Student: The target is a VOC domain-containing protein from Noviherbaspirillum sedimenti, with this sequence: MLINKPVRQFAYVVRDIEEACHHWINVFGAGPFFHVPHLKVAKQLYRGEPSREDSSHALGFCGNINIQLIQQHNDAPSMYRDMYPDGGQGFHHMMFFTDEFEFDRSRMVENGCPVVEEIFEQGKHGGGRIAYVDARDKVGGFIEIYEDNPVIRELFAAWKAEHDRWDRKTDPIRLIG

The starting design is a 67-residue minibinder: MTEEEKEDLELLLERKEIVKENVSDTDPIYLVVLHGYVVILKHAIKDKRITAKEAIEKLDREIEEIK

What is the site like?

Tutor: It spans helices, strands and loops, mixing nonpolar and charged side chains. Nothing here is measured; both structures and outcomes are computed predictions. Each step edits the best binder so far, called the reference.

Student: Following E to M at position 62, in the binder's third helix, how does binding compare?

Tutor: The start has no reliable placement, so E62's contacts are unknown. Predicted binding is far better, and this becomes the reference. M62 rests against target V151 and E154, probably suiting the valine while removing a negative charge beside the glutamate.

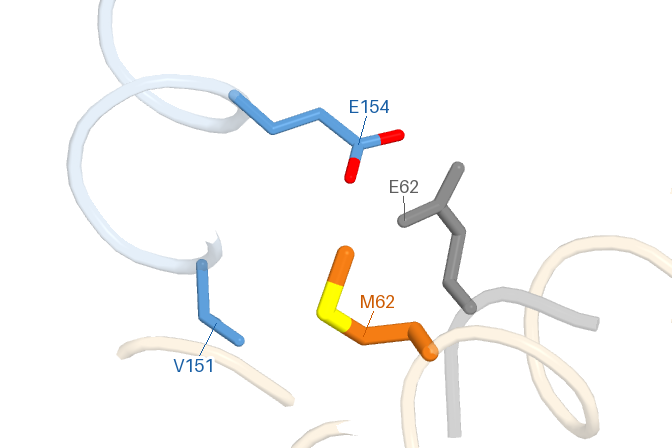
E to M at position 62, old side chain gray and new orange, with target V151 and E154 in blue. Only one of the repeated predictions is pictured each time, with dashes for its possible hydrogen bonds; the text counts only contacts that most of the models share.

Student: Binder loop residue R49 forms a salt bridge with target E162 and lies against the like-charged R165. What does R to K at position 49 do?

Tutor: It greatly weakens predicted binding, leaving no dependable pose. Lysine keeps the charge, so arginine's reach or flat, hydrogen-bonding tip may matter.

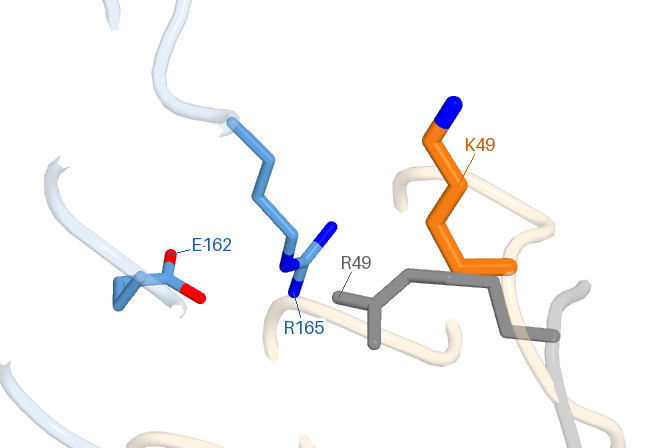
R to K at position 49, with target E162 and R165.

Student: In the binder's second helix, H43 hydrogen-bonds to target D171 and contacts R174. True or false: H to M at position 43 weakens binding.

Tutor: True, the prediction is far worse and the placement uncertain. Methionine presumably cannot replace that hydrogen bond.

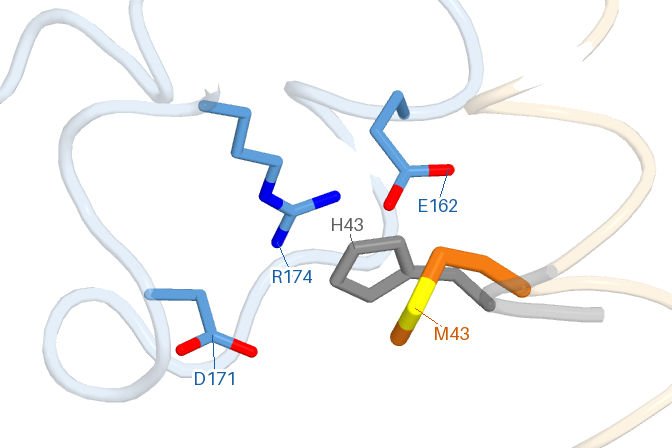
H to M at position 43, with target E162, D171 and R174.

Student: D47, in the same helix, has no consistent target contact. Is binding preserved with D to K at position 47?

Tutor: No, it is predicted to fall. K47 grazes target T170, while binder H43 gains a hydrogen bond to target R174, and binder R61 a salt bridge with target E154. These gains don't explain the decline.

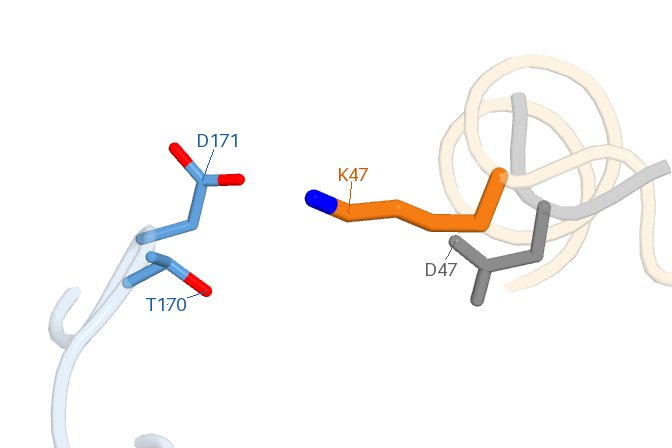
D to K at position 47, with target T170 and D171.

Student: That helix also sets I40 against target F34, A158, W159 and E162. Does I to N at position 40 reduce binding?

Tutor: Yes, predicted binding drops sharply, with no clear pose. This particular reference may depend on isoleucine's packing to stay seated.

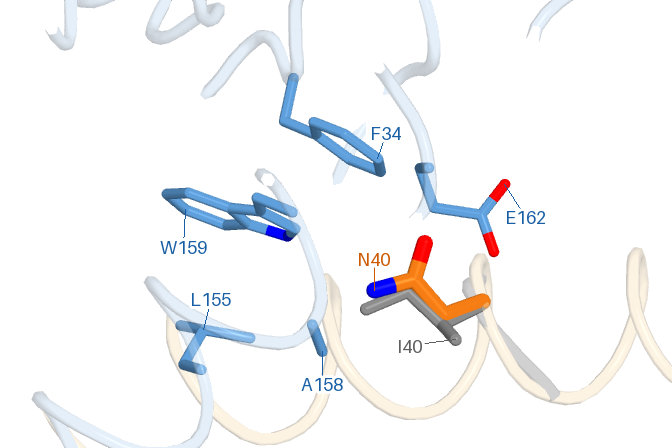
I to N at position 40, overlaid on the earlier pose, with target F34, A158, W159 and E162.

Student: One turn away, binder G36 only brushes target L155 and I176. Following G to I at position 36, how does binding compare?

Tutor: It is predicted to be better, and the edit stays. I36 nestles among target F34, L155, W159 and I176, likely filling a hydrophobic gap. Binder V39 gains contact with target I176, while binder V33 loses target V151.

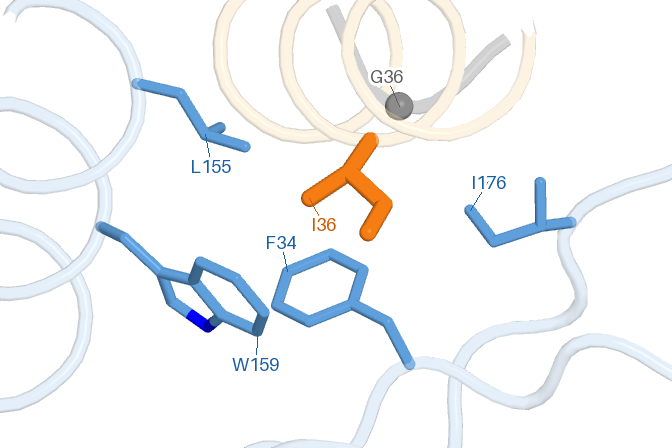
G to I at position 36, with target F34, L155, W159 and I176.

Student: What do H to L at position 35, E to Q at position 65 and I to N at position 66 do together?

Tutor: Beforehand, second-helix H35 touches target I176, while third-helix E65 and I66 touch target P150 and V151, respectively. The edits strengthen modelled binding, and all carry forward. Those contacts persist, and N66 adds target G126. Binder D27 gains hydrogen bonds to the target backbone at H125 and G127, though binder K67 loses its bond to H125 and binder I40 its contact with E162. A better fit against that target loop may help, but no single edit can take credit.

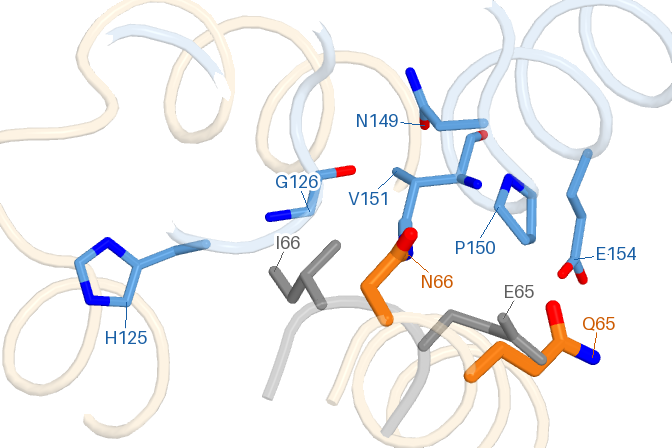
I to N at position 66 and E to Q at position 65, the old binder overlaid on the new pose, with target G126, P150 and V151.

Student: True or false: binding suffers with D to V at position 25, D to Y at position 27 and M to R at position 62.

Tutor: In the binder's loop, D25 has no regular partner, while D27 hydrogen-bonds to the target backbone at G123, H125 and G127. M62 contacts target V151, E154 and L155. True, predicted binding is far worse. V25 skims target A42, and Y27 keeps only a contact with target Q122. R62 forms a salt bridge with E154 but loses both nonpolar partners. Lost hydrogen bonds and packing could each contribute.

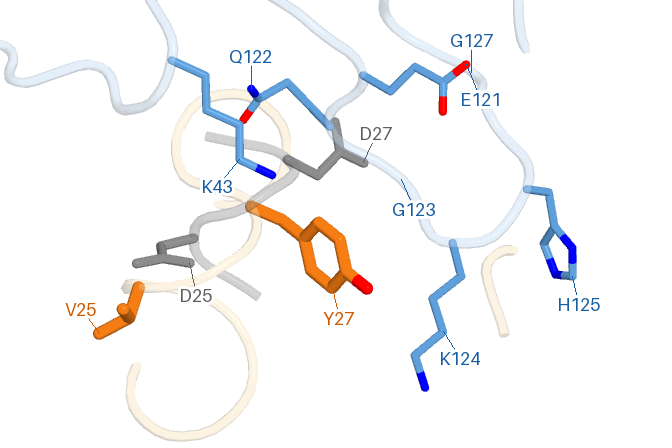
D to Y at position 27 and D to V at position 25, with target Q122, G123, H125 and G127.

Student: In that binder loop, T26 just reaches target H125. Is binding preserved with T to G at position 26?

Tutor: Yes, it is essentially preserved in the prediction, so the reference stands. G26 lightly touches target E121, Q122 and H125, and the threonine side chain seems dispensable.

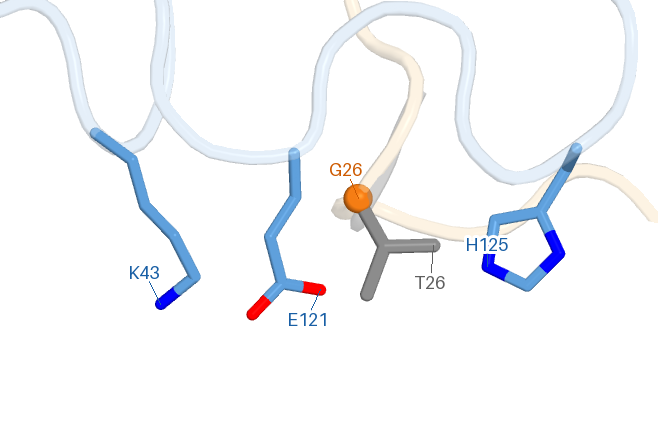
T to G at position 26, with target K43, E121 and H125.

Student: Nearby, binder S24 makes no lasting target contact. Does S to N at position 24 reduce binding?

Tutor: No, computed binding holds, probably because asparagine finds no partner either. The reference keeps serine.

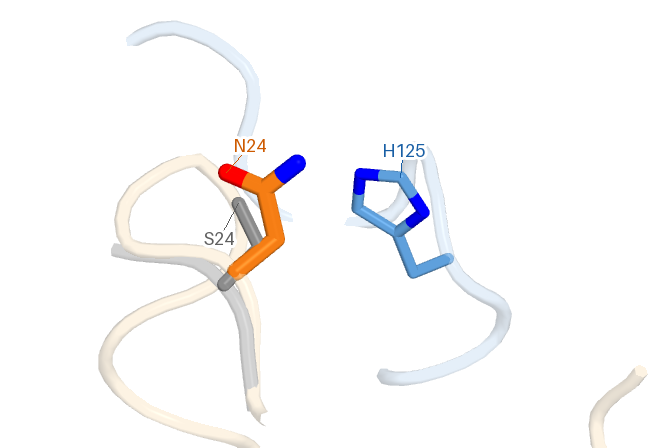
S to N at position 24, with target H125.

Student: Binder D25 is similarly unengaged. Following D to Q at position 25, how does binding compare?

Tutor: It is expected to be comparable, and the reference stays. Q25 remains free of steady contacts. Binder K20 gains a hydrogen bond to the backbone of target G177, without evident benefit.

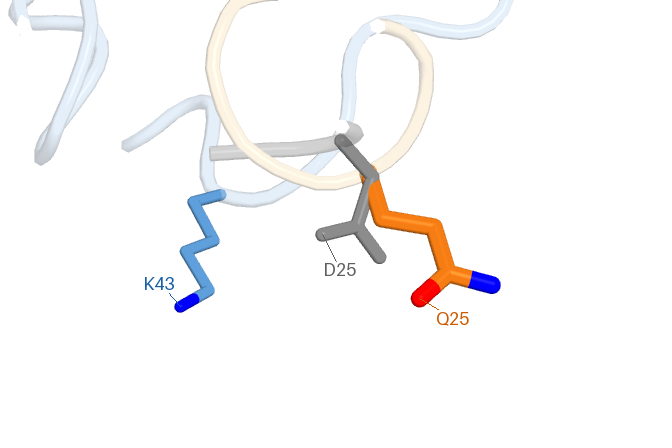
D to Q at position 25, with target K43.

Student: What do S to G at position 24, I to D at position 40 and Q to L at position 65 do together?

Tutor: Binder S24 has no partner, I40 contacts target F34, A158 and W159, and Q65 contacts target P150. Predicted binding holds steady, and none is kept. G24 stays free and L65 retains P150, but D40 loses its packing and sits near the like-charged target E162. The contacts don't explain this tolerance, given asparagine's result. Perhaps binder I36, added since, now covers F34 and W159, or the accompanying edits compensate.

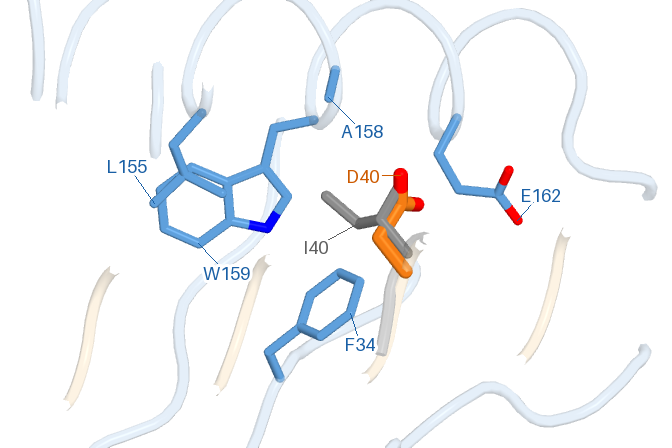
I to D at position 40, with target F34, A158, W159 and E162.

Student: Early in the binder's second helix, P28 lies against target A42, I119 and Q122. True or false: P to S at position 28 weakens binding.

Tutor: False; it is predicted to bind better and becomes the reference. S28 hydrogen-bonds to A42's backbone and, through both side chain and backbone, to target E121. Serine offers a hydroxyl and a backbone NH that proline lacks, which plausibly outweighs binder D27 losing its bonds to the target backbone.

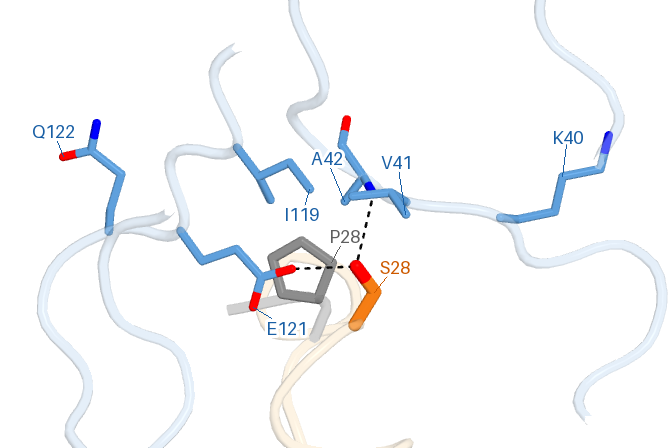
P to S at position 28, with target A42, I119, E121 and Q122.

Student: At the binder's tail, K67 grazes target H125. Is binding preserved with K to L at position 67?

Tutor: No, modelled binding is reduced. L67 sits more fully against H125, so the contacts offer no clear reason.

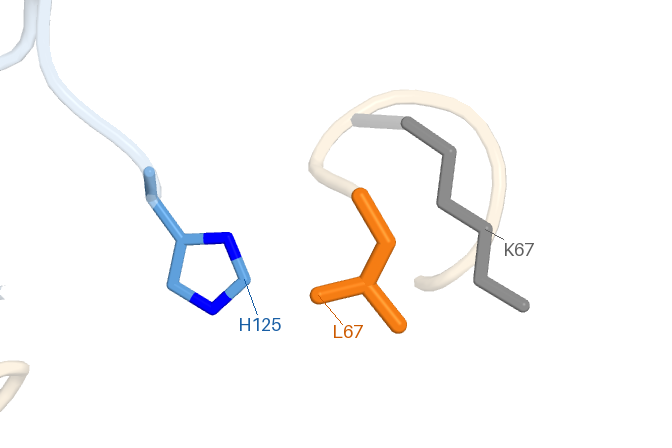
K to L at position 67, with target H125.

Student: Binder R49 still pairs with target E162 and leans on R165. Does R to G at position 49 reduce binding?

Tutor: Yes, the predicted loss is large, and the pose becomes unreliable. As with lysine, losing arginine's particular interactions seems responsible.

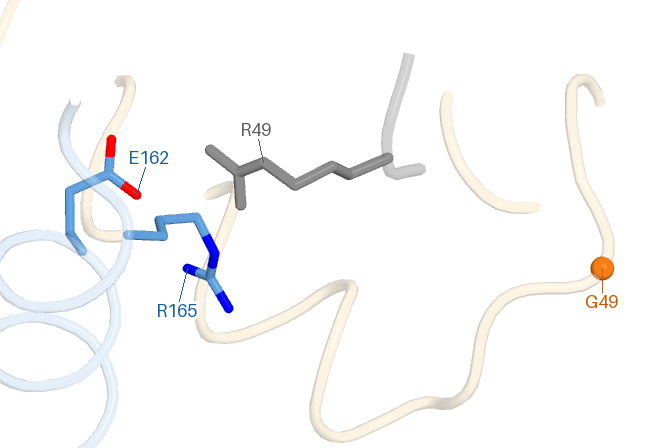
R to G at position 49, overlaid on the earlier pose, with target E162 and R165.

Student: Binder loop residue S24 still lacks a partner. Following S to K at position 24, how does binding compare?

Tutor: It is predicted to be comparable, leaving the reference unchanged. Lysine also makes no stable contact, suggesting this position lies outside the interface.

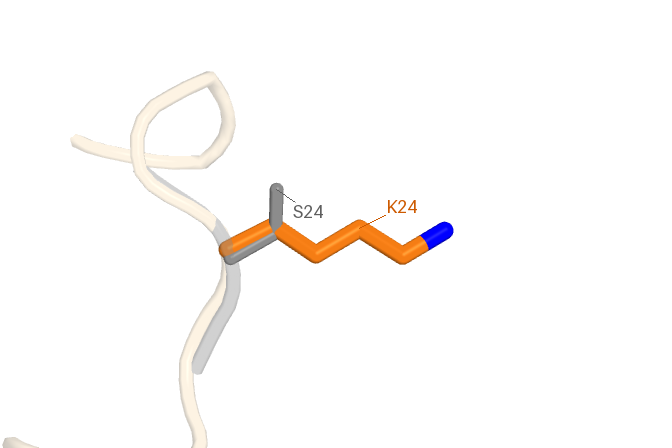
S to K at position 24, with no target residue near enough to draw.

Student: Which design is best overall?

Tutor: The one carrying S28, L35, I36, M62, Q65 and N66. It has a confidently modelled interface and is predicted to bind far better than the start: MTEEEKEDLELLLERKEIVKENVSDTDSIYLVVLLIYVVILKHAIKDKRITAKEAIEKLDRMIEQNK

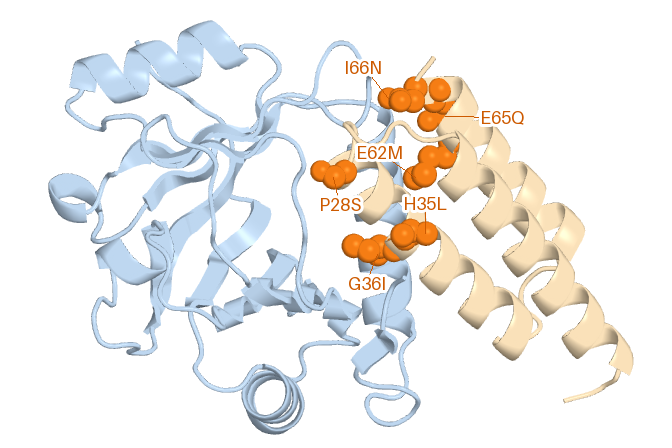
The final complex, target pale blue and binder pale orange, with side chains that differ from the start as orange spheres.

Student: What does this target want from a binder?

Tutor: The predictions favor a nonpolar center, with binder I36 against target F34, L155, W159 and I176, and binder M62 against target V151 and L155. Binder I40 adds packing, though its importance appears to depend on context.

Around that center, they favor specific polar partners: serine at binder position 28 for target A42 and E121, histidine at 43 for target D171, and arginine at 49 for target E162. Binder N66 hydrogen-bonds to the target backbone at H125 and G126, although its separate contribution is unknown. Binder position 24 tolerates varied side chains.

The predictions argue against replacing binder R49 or H43, against lysine at 47 or leucine at 67, and against combining V25, Y27 and R62. An added salt bridge or closer contact does not by itself mean better predicted binding.